An arginine sits on a strand of our target, a Roadblock/LC7 domain-containing protein from Roseobacteraceae, putting a positive charge beside a largely hydrophobic stretch of strand and helix. Our nanobody is modelled against this surface.

Here is the target: MTHDDLSRFRAGIGTCELLTLVDLSTGTVLMSDSDVHFGQERLDHLCDLARSVFTGDLAATGTAILAGPTGSRVFVQSPDDATEVLCGLFGPAADLGAACAAGAALFHRDRVA

And here is the starting nanobody: EVQLVESGGGVVQPGGSLRLSCAASGFSLSTSLNYWYRQAAGIERELIASILSPRAIYYVDSVKGRFTISRDNSENTMYLQMNSLRAEDTGLYYCASEKLVAAADVERAPHYWGQGTLVTVSS

A model of the two together, with the target as the first chain:
Amino acid sequence: MTHDDLSRFRAGIGTCELLTLVDLSTGTVLMSDSDVHFGQERLDHLCDLARSVFTGDLAATGTAILAGPTGSRVFVQSPDDATEVLCGLFGPAADLGAACAAGAALFHRDRVA
Amino acid sequence: EVQLVESGGGVVQPGGSLRLSCAASGFSLSTSLNYWYRQAAGIERELIASILSPRAIYYVDSVKGRFTISRDNSENTMYLQMNSLRAEDTGLYYCASEKLVAAADVERAPHYWGQGTLVTVSS
């Protein structure tokens, strides 16, 4: 997965404000792409959410969504490495099903090359 | 029936403290991202704090160190402890919740709002 992959994702999902790949084992951002600057505190919070969303029934799904009136957050866990999570912030009109599918495809592309 | 009911608002002097409560019924706060928002007169509603879990808590800078968000899952109630209150903290305080869902359930991802509780910091 490259920075260009993130940029193409965001171009294809028109309301994606931020796409970031995080490593939950270190609590760090591996790469990110956004139109606007996101402060470290906001990115740290997104990592905290990414650690917390795959609980209970969601732990086996590999995807989790928080859909709110001001926008949505989508978390897609790597199928090969549970510590890698793709995190996206979207505006209220985003097609979240398409976002989840495109996010999963980014991990699949890495596997197949 | 789903409800969020805020309580604990009132009038305090600058430097004072209040504790707000948000009692939920009809759904569990433990599987939701829960928020406190506030709205001053003539201003858009602003997020002030959120909690998904003890390790996933957020505060805006203006309240950091003065306000503490917490949740009691056994009582299905969220709290906001407000210390060192200032005149600019005056406003209507709302709790809100966003349900955490899988991709298959995204069309059923509800969000809820309370009616608000008024906090006045008199100067």

Numbering runs sequentially along each chain, without an antibody scheme. Every structure and every change in binding here comes from prediction, not measurement.

That arginine, target R73, starts with a salt bridge to binder E98 and a hydrogen bond to binder Y35. The nanobody's CDR2 lies along the helix carrying target H45, L49 and S52. In CDR3, L100 rests on target V53, L58 and L66, while V101 pairs backbone to backbone with target I65. Each round makes substitutions in the incumbent, the best binder so far.

Round one is R55T+H111Y, and the modelled interface improves. In CDR2, T55 only brushes the target helix, much as the arginine did. In CDR3, Y111 takes over the histidine's contact with target P69, and tyrosine rings generally sit well on proline. Contacts also shift at binder E98 and A103, so the cause is uncertain. Both substitutions carry forward.

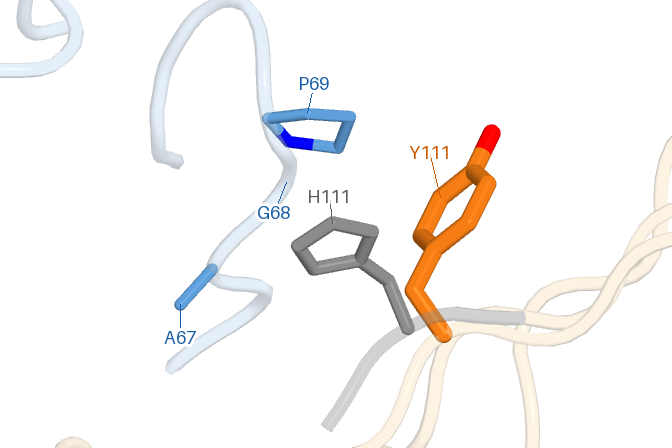
H111Y is shown beside target A67, G68 and P69, with the old side chain gray, the new one orange and the target blue. Each close-up shows one of several predicted models, with close polar atoms joined by dashes; the description keeps to bonds found in a majority of the models.

Round two, A102P+P110G, is predicted to boost binding. Where alanine only grazed the target, P102 settles against the loop residues L58 and T61, and binder A103 regains a backbone hydrogen bond to target T63 that round one had lost. G110 hardly makes contact. Proline may both fill space and stiffen CDR3, though the substitutions are not separated. We keep both.

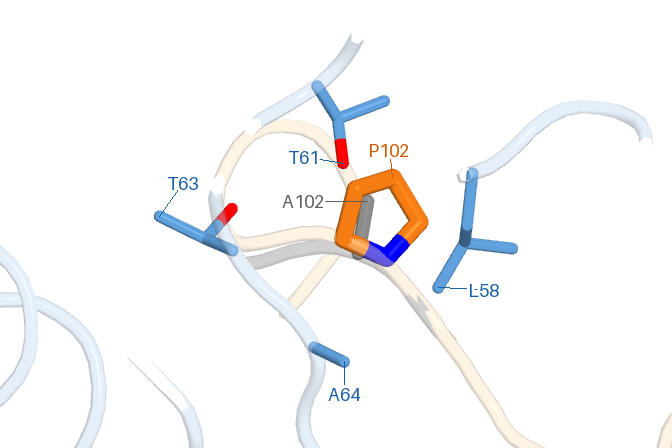
A102P appears with target L58, T61, T63 and A64.

In round three, T31S+T55R+Y111G underperforms in silico. Position 31 makes no lasting contact either way. Glycine removes the ring that covered target G68 and P69, and R55 brings positive charge near target R51. Lost packing, repulsion or both could be responsible.

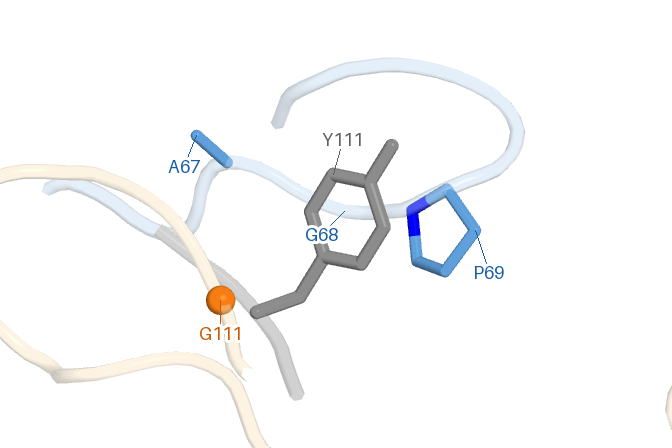
Y111G is drawn against target A67, G68 and P69.

Round four brings I57H+V106L, and the modelled interface deteriorates sharply. In the incumbent, I57 skims target H45, and V106 lies against target I65 and L96. The variant cannot be placed reliably, so its contacts cannot tell us which substitution matters.

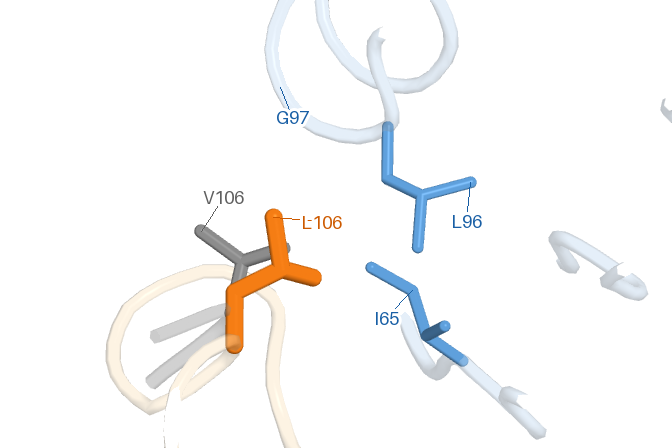
V106L is shown near target I65, L96 and G97.

Round five, T55N+K99I+A103N, is expected to be a much weaker binder. Binder T55 and K99 were marginal to the interface, whereas A103 nestled against target T63 and C100. A polar amide may suit that spot poorly, but without a dependable model of the complex this is conjecture.

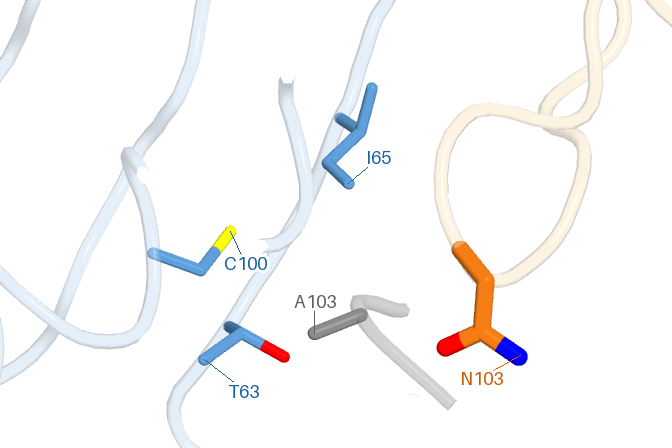
A103N, laid onto the earlier design's pose, appears with target T63, I65 and C100.

With L52A+P102G+V106I, round six is predicted to diminish binding greatly. Alanine cannot reach across target L49, S52 and V53 as leucine did, and glycine gives up the proline's hold on target L58 and T61. The hydrogen bond to target T63 and the salt bridge from binder K64 to target E41 also vanish. I106 keeps the valine's partners, so the two truncations are the likelier causes.

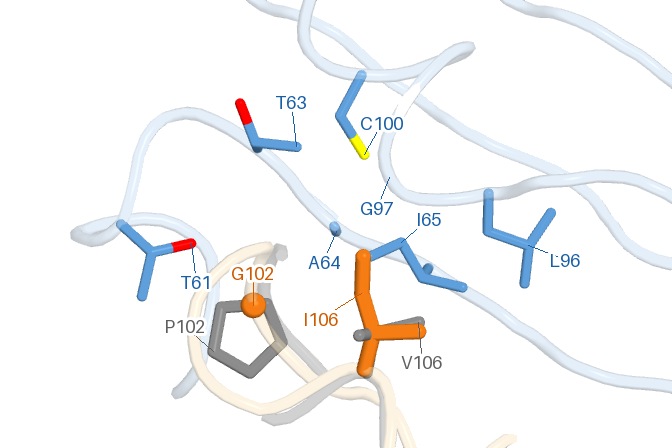
V106I and P102G are seen among target T61, T63, I65, L96 and C100.

Round seven tries L33W+P102L, which underperforms badly in silico. In CDR1, L33 fitted against target L49 and L66, between helix and strand. Tryptophan may be too bulky there, and leucine at 102 lacks proline's backbone constraint. No trustworthy arrangement emerges to test either idea.

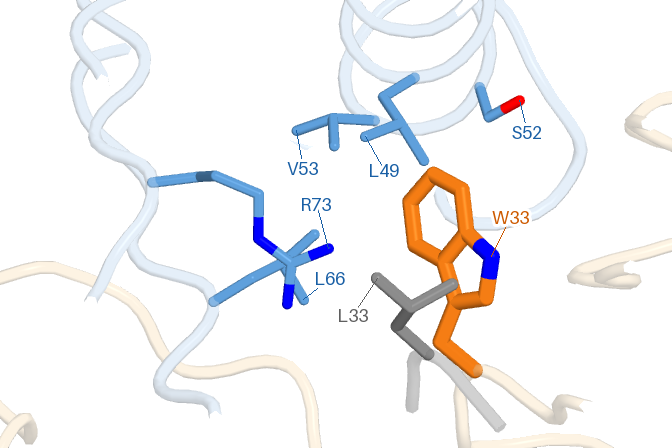
L33W is surrounded by target L49, S52, V53, L66 and R73.

Round eight is E98W+A103V, and the modelled interface deteriorates. Tryptophan spreads over target L66, G68 and P69, but forfeits the glutamate's salt bridge to R73 and its hydrogen bond to the G68 backbone. V103 keeps the alanine's contacts and adds target I65, so suspicion falls on the lost carboxylate.

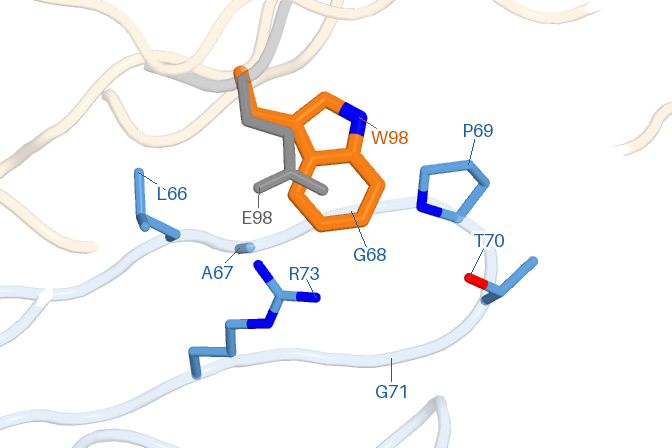
E98W is shown with target L66, G68, P69 and R73.

In round nine, L52H+L100M+Y111I is expected to be a far weaker binder. Both leucines met hydrophobic surface around target V53, and the tyrosine covered target P69. Histidine is more polar, methionine more flexible, and isoleucine has no ring, but the variant's placement is too uncertain to apportion blame.

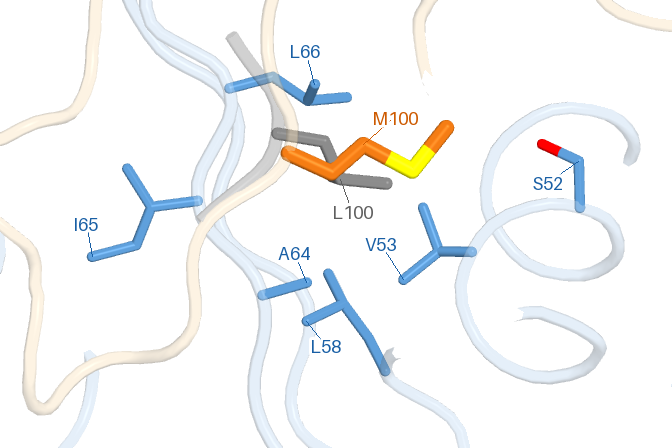
L100M is drawn among target V53, L58, A64 and L66.

Round ten, I57V+A103L+V106L, outperforms the incumbent in silico. L103 preserves the backbone hydrogen bond to target T63 and the contact with C100, and now reaches I65 and G97, plausibly filling hydrophobic space between strand and helix. V57 and L106 keep their predecessors' partners. Credit cannot be assigned singly, and all three carry forward. Since V106L is tolerated here, I57H becomes the likelier problem in round four.

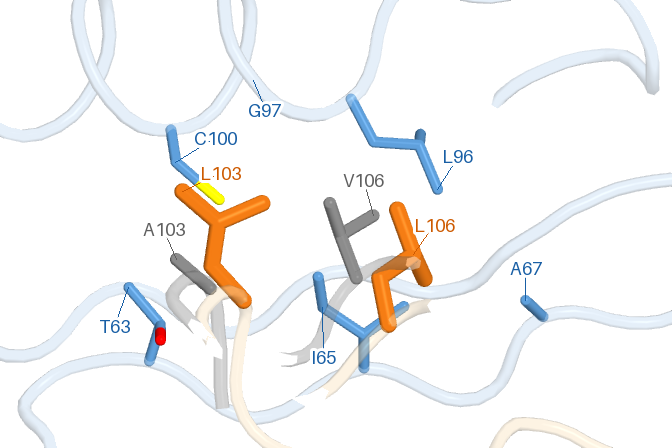
A103L and V106L appear with target T63, I65, L96, G97 and C100.

Round eleven combines Y58E+E98W+R108P and is predicted to diminish binding severely. Binder Y58 leaned on target H45, E98 paired with target R73, and R108 had no stable partner. The variant has no reliable pose to inspect, but this second setback with E98W fits a need for the salt bridge.

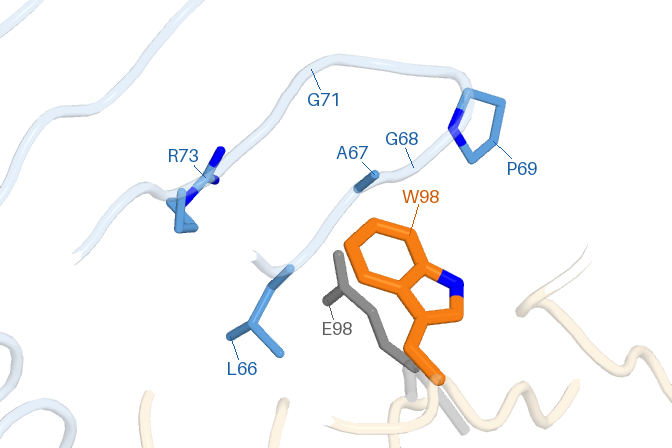
E98W is seen beside target L66, A67, G68, P69 and R73.

For round twelve we have T55G+L100I+P102S, and the modelled interface deteriorates markedly. G55 loses touch with the helix, I100 no longer reaches target A64, and S102 merely skirts the loop that proline pressed against. Binder L103 also loses its hydrogen bond to target T63, suggesting that proline helps position its neighbour's backbone.

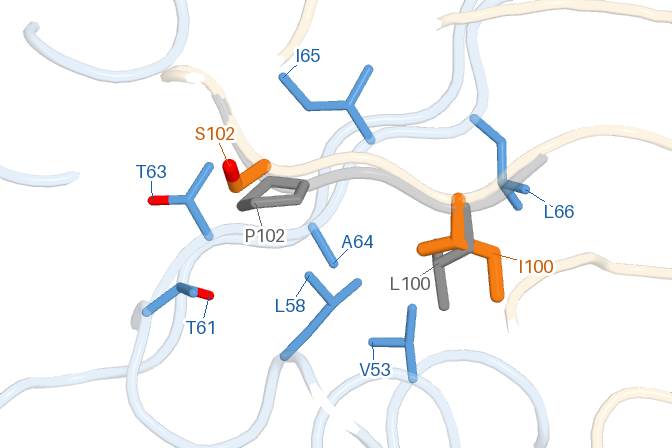
L100I and P102S are shown with target V53, L58, T61, T63 and A64.

Round thirteen, T55V+L100I+Y111I, is expected to be a weaker binder. V55 stays peripheral. I100 this time loses target V53, as though a side chain branching nearer the backbone cannot span the leucine's whole patch. I111 also lets go of target P69, so either loss could matter.

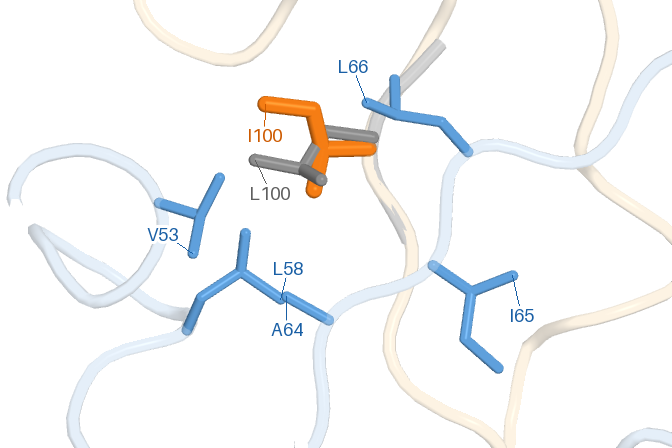
L100I sits among target V53, L58, A64, I65 and L66.

In round fourteen, S50Q+P102Q underperforms by a wide margin in silico. In CDR2, Q50 gains a hydrogen bond to target H45, which serine scarcely reached, and Q102 still contacts target L58 and T61. Yet binder L103 again loses its bond to target T63, so proline's contribution may lie in backbone shape as much as in packing.

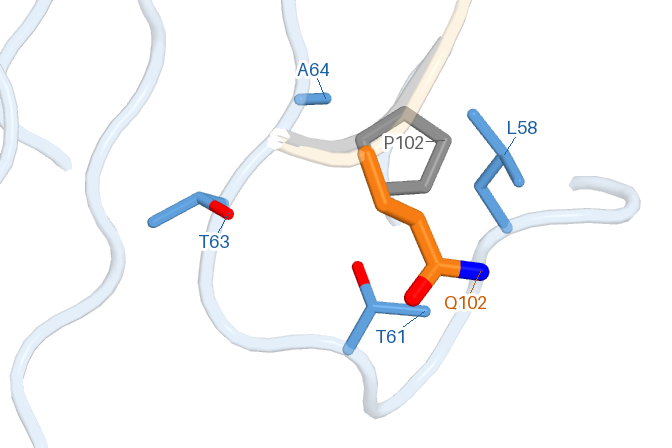
P102Q is drawn beside target L58, T61, T63 and A64.

Round fifteen, S50R+L106Y, is predicted to diminish binding substantially. Both larger side chains gain contacts: R50 hydrogen-bonds to target H45, and Y106 extends to target G97 and C100. Meanwhile, binder S53 loses its hydrogen bond to target S52, and binder A56 leaves target D48 and L49. The added bulk may lever CDR2 off the helix.

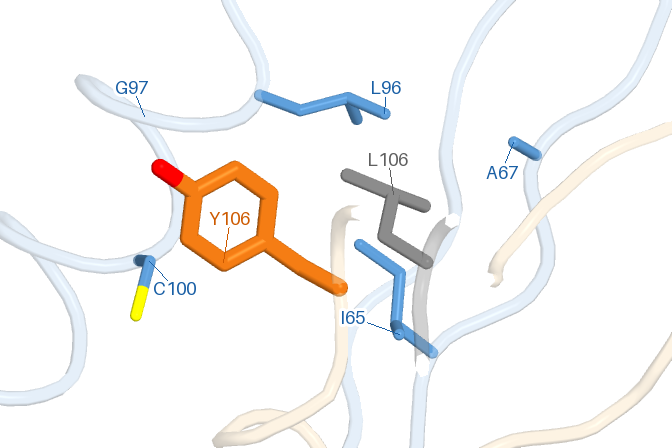
L106Y appears against target I65, L96, G97 and C100.

Round sixteen is Y58N+Y111V, and the modelled interface deteriorates. N58 still meets target H45, though with a smaller side chain, while V111 only grazes target P69. Losing broad aromatic faces is a plausible explanation.

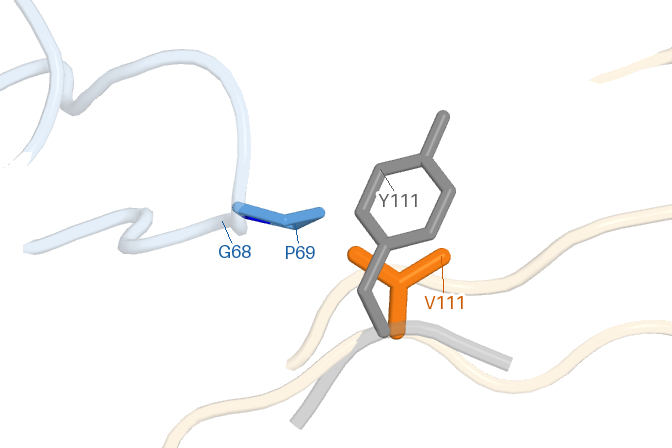
Y111V is shown next to target G68 and P69.

Round seventeen makes L52V+E98I+P102Q, expected to be a much weaker binder. V52 retains target L49 and S52, although neighbouring CDR2 contacts slip. I98 lies along target L66 to G68 but cannot pair with R73. Q102 withdraws from target L58, and the hydrogen bond to target T63 disappears again. Several losses probably add up.

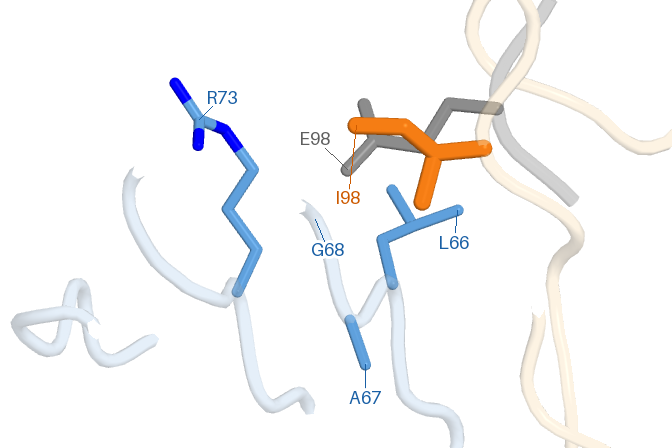
E98I is drawn with target L66, A67, G68 and R73.

In round eighteen, L100Q+L106H underperforms heavily in silico. Binder L100 covered target V53, L58, A64 and L66, and binder L106 covered target I65 and L96. No credible complex emerges, but burying polar groups against such oily surfaces is likely to be costly.

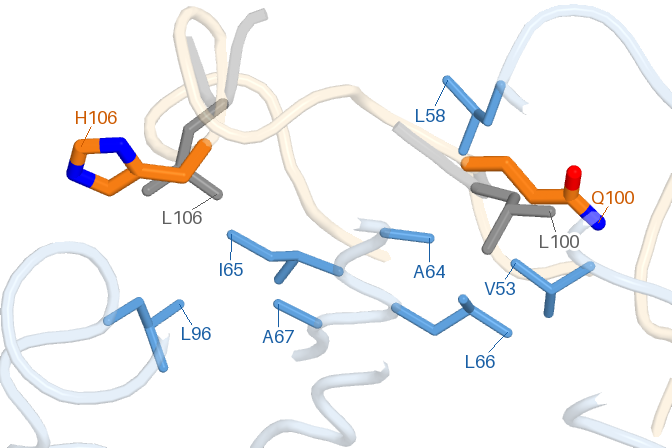
L100Q and L106H appear among target V53, L58, I65, L66 and L96.

The best design overall is therefore the incumbent from round ten, carrying R55T+I57V+A102P+A103L+V106L+P110G+H111Y. It is expected to be a far stronger binder than the starting nanobody, and its interface is modelled with confidence.

Here is its sequence: EVQLVESGGGVVQPGGSLRLSCAASGFSLSTSLNYWYRQAAGIERELIASILSPTAVYYVDSVKGRFTISRDNSENTMYLQMNSLRAEDTGLYYCASEKLVPLADLERAGYYWGQGTLVTVSS

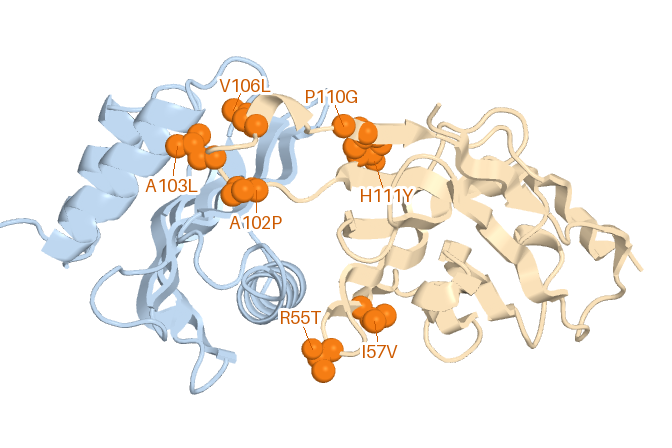
The whole final complex shows the target in pale blue and the binder in pale orange, with side chains that differ from the start as orange spheres.

So what does this target want? Substitutions always came in groups, so each preference is an inference. The predictions favor a CDR3 that pairs with the strand at target I65 and lays leucines around it, at binder positions 100, 103 and 106. They favor proline at 102, since every replacement that could be placed lost the neighbouring hydrogen bond to target T63. They also favor glutamate at binder 98 facing target R73, and an aromatic ring at binder 111 over target P69. Along the helix, they support keeping binder L33, L52 and Y58, with a small residue at 50.

The predictions argue against polar groups on the hydrophobic patches, trimming side chains that already fit, and trading the salt bridge for more packing. Be wary of added bulk, too, when its new contacts come at the expense of established ones.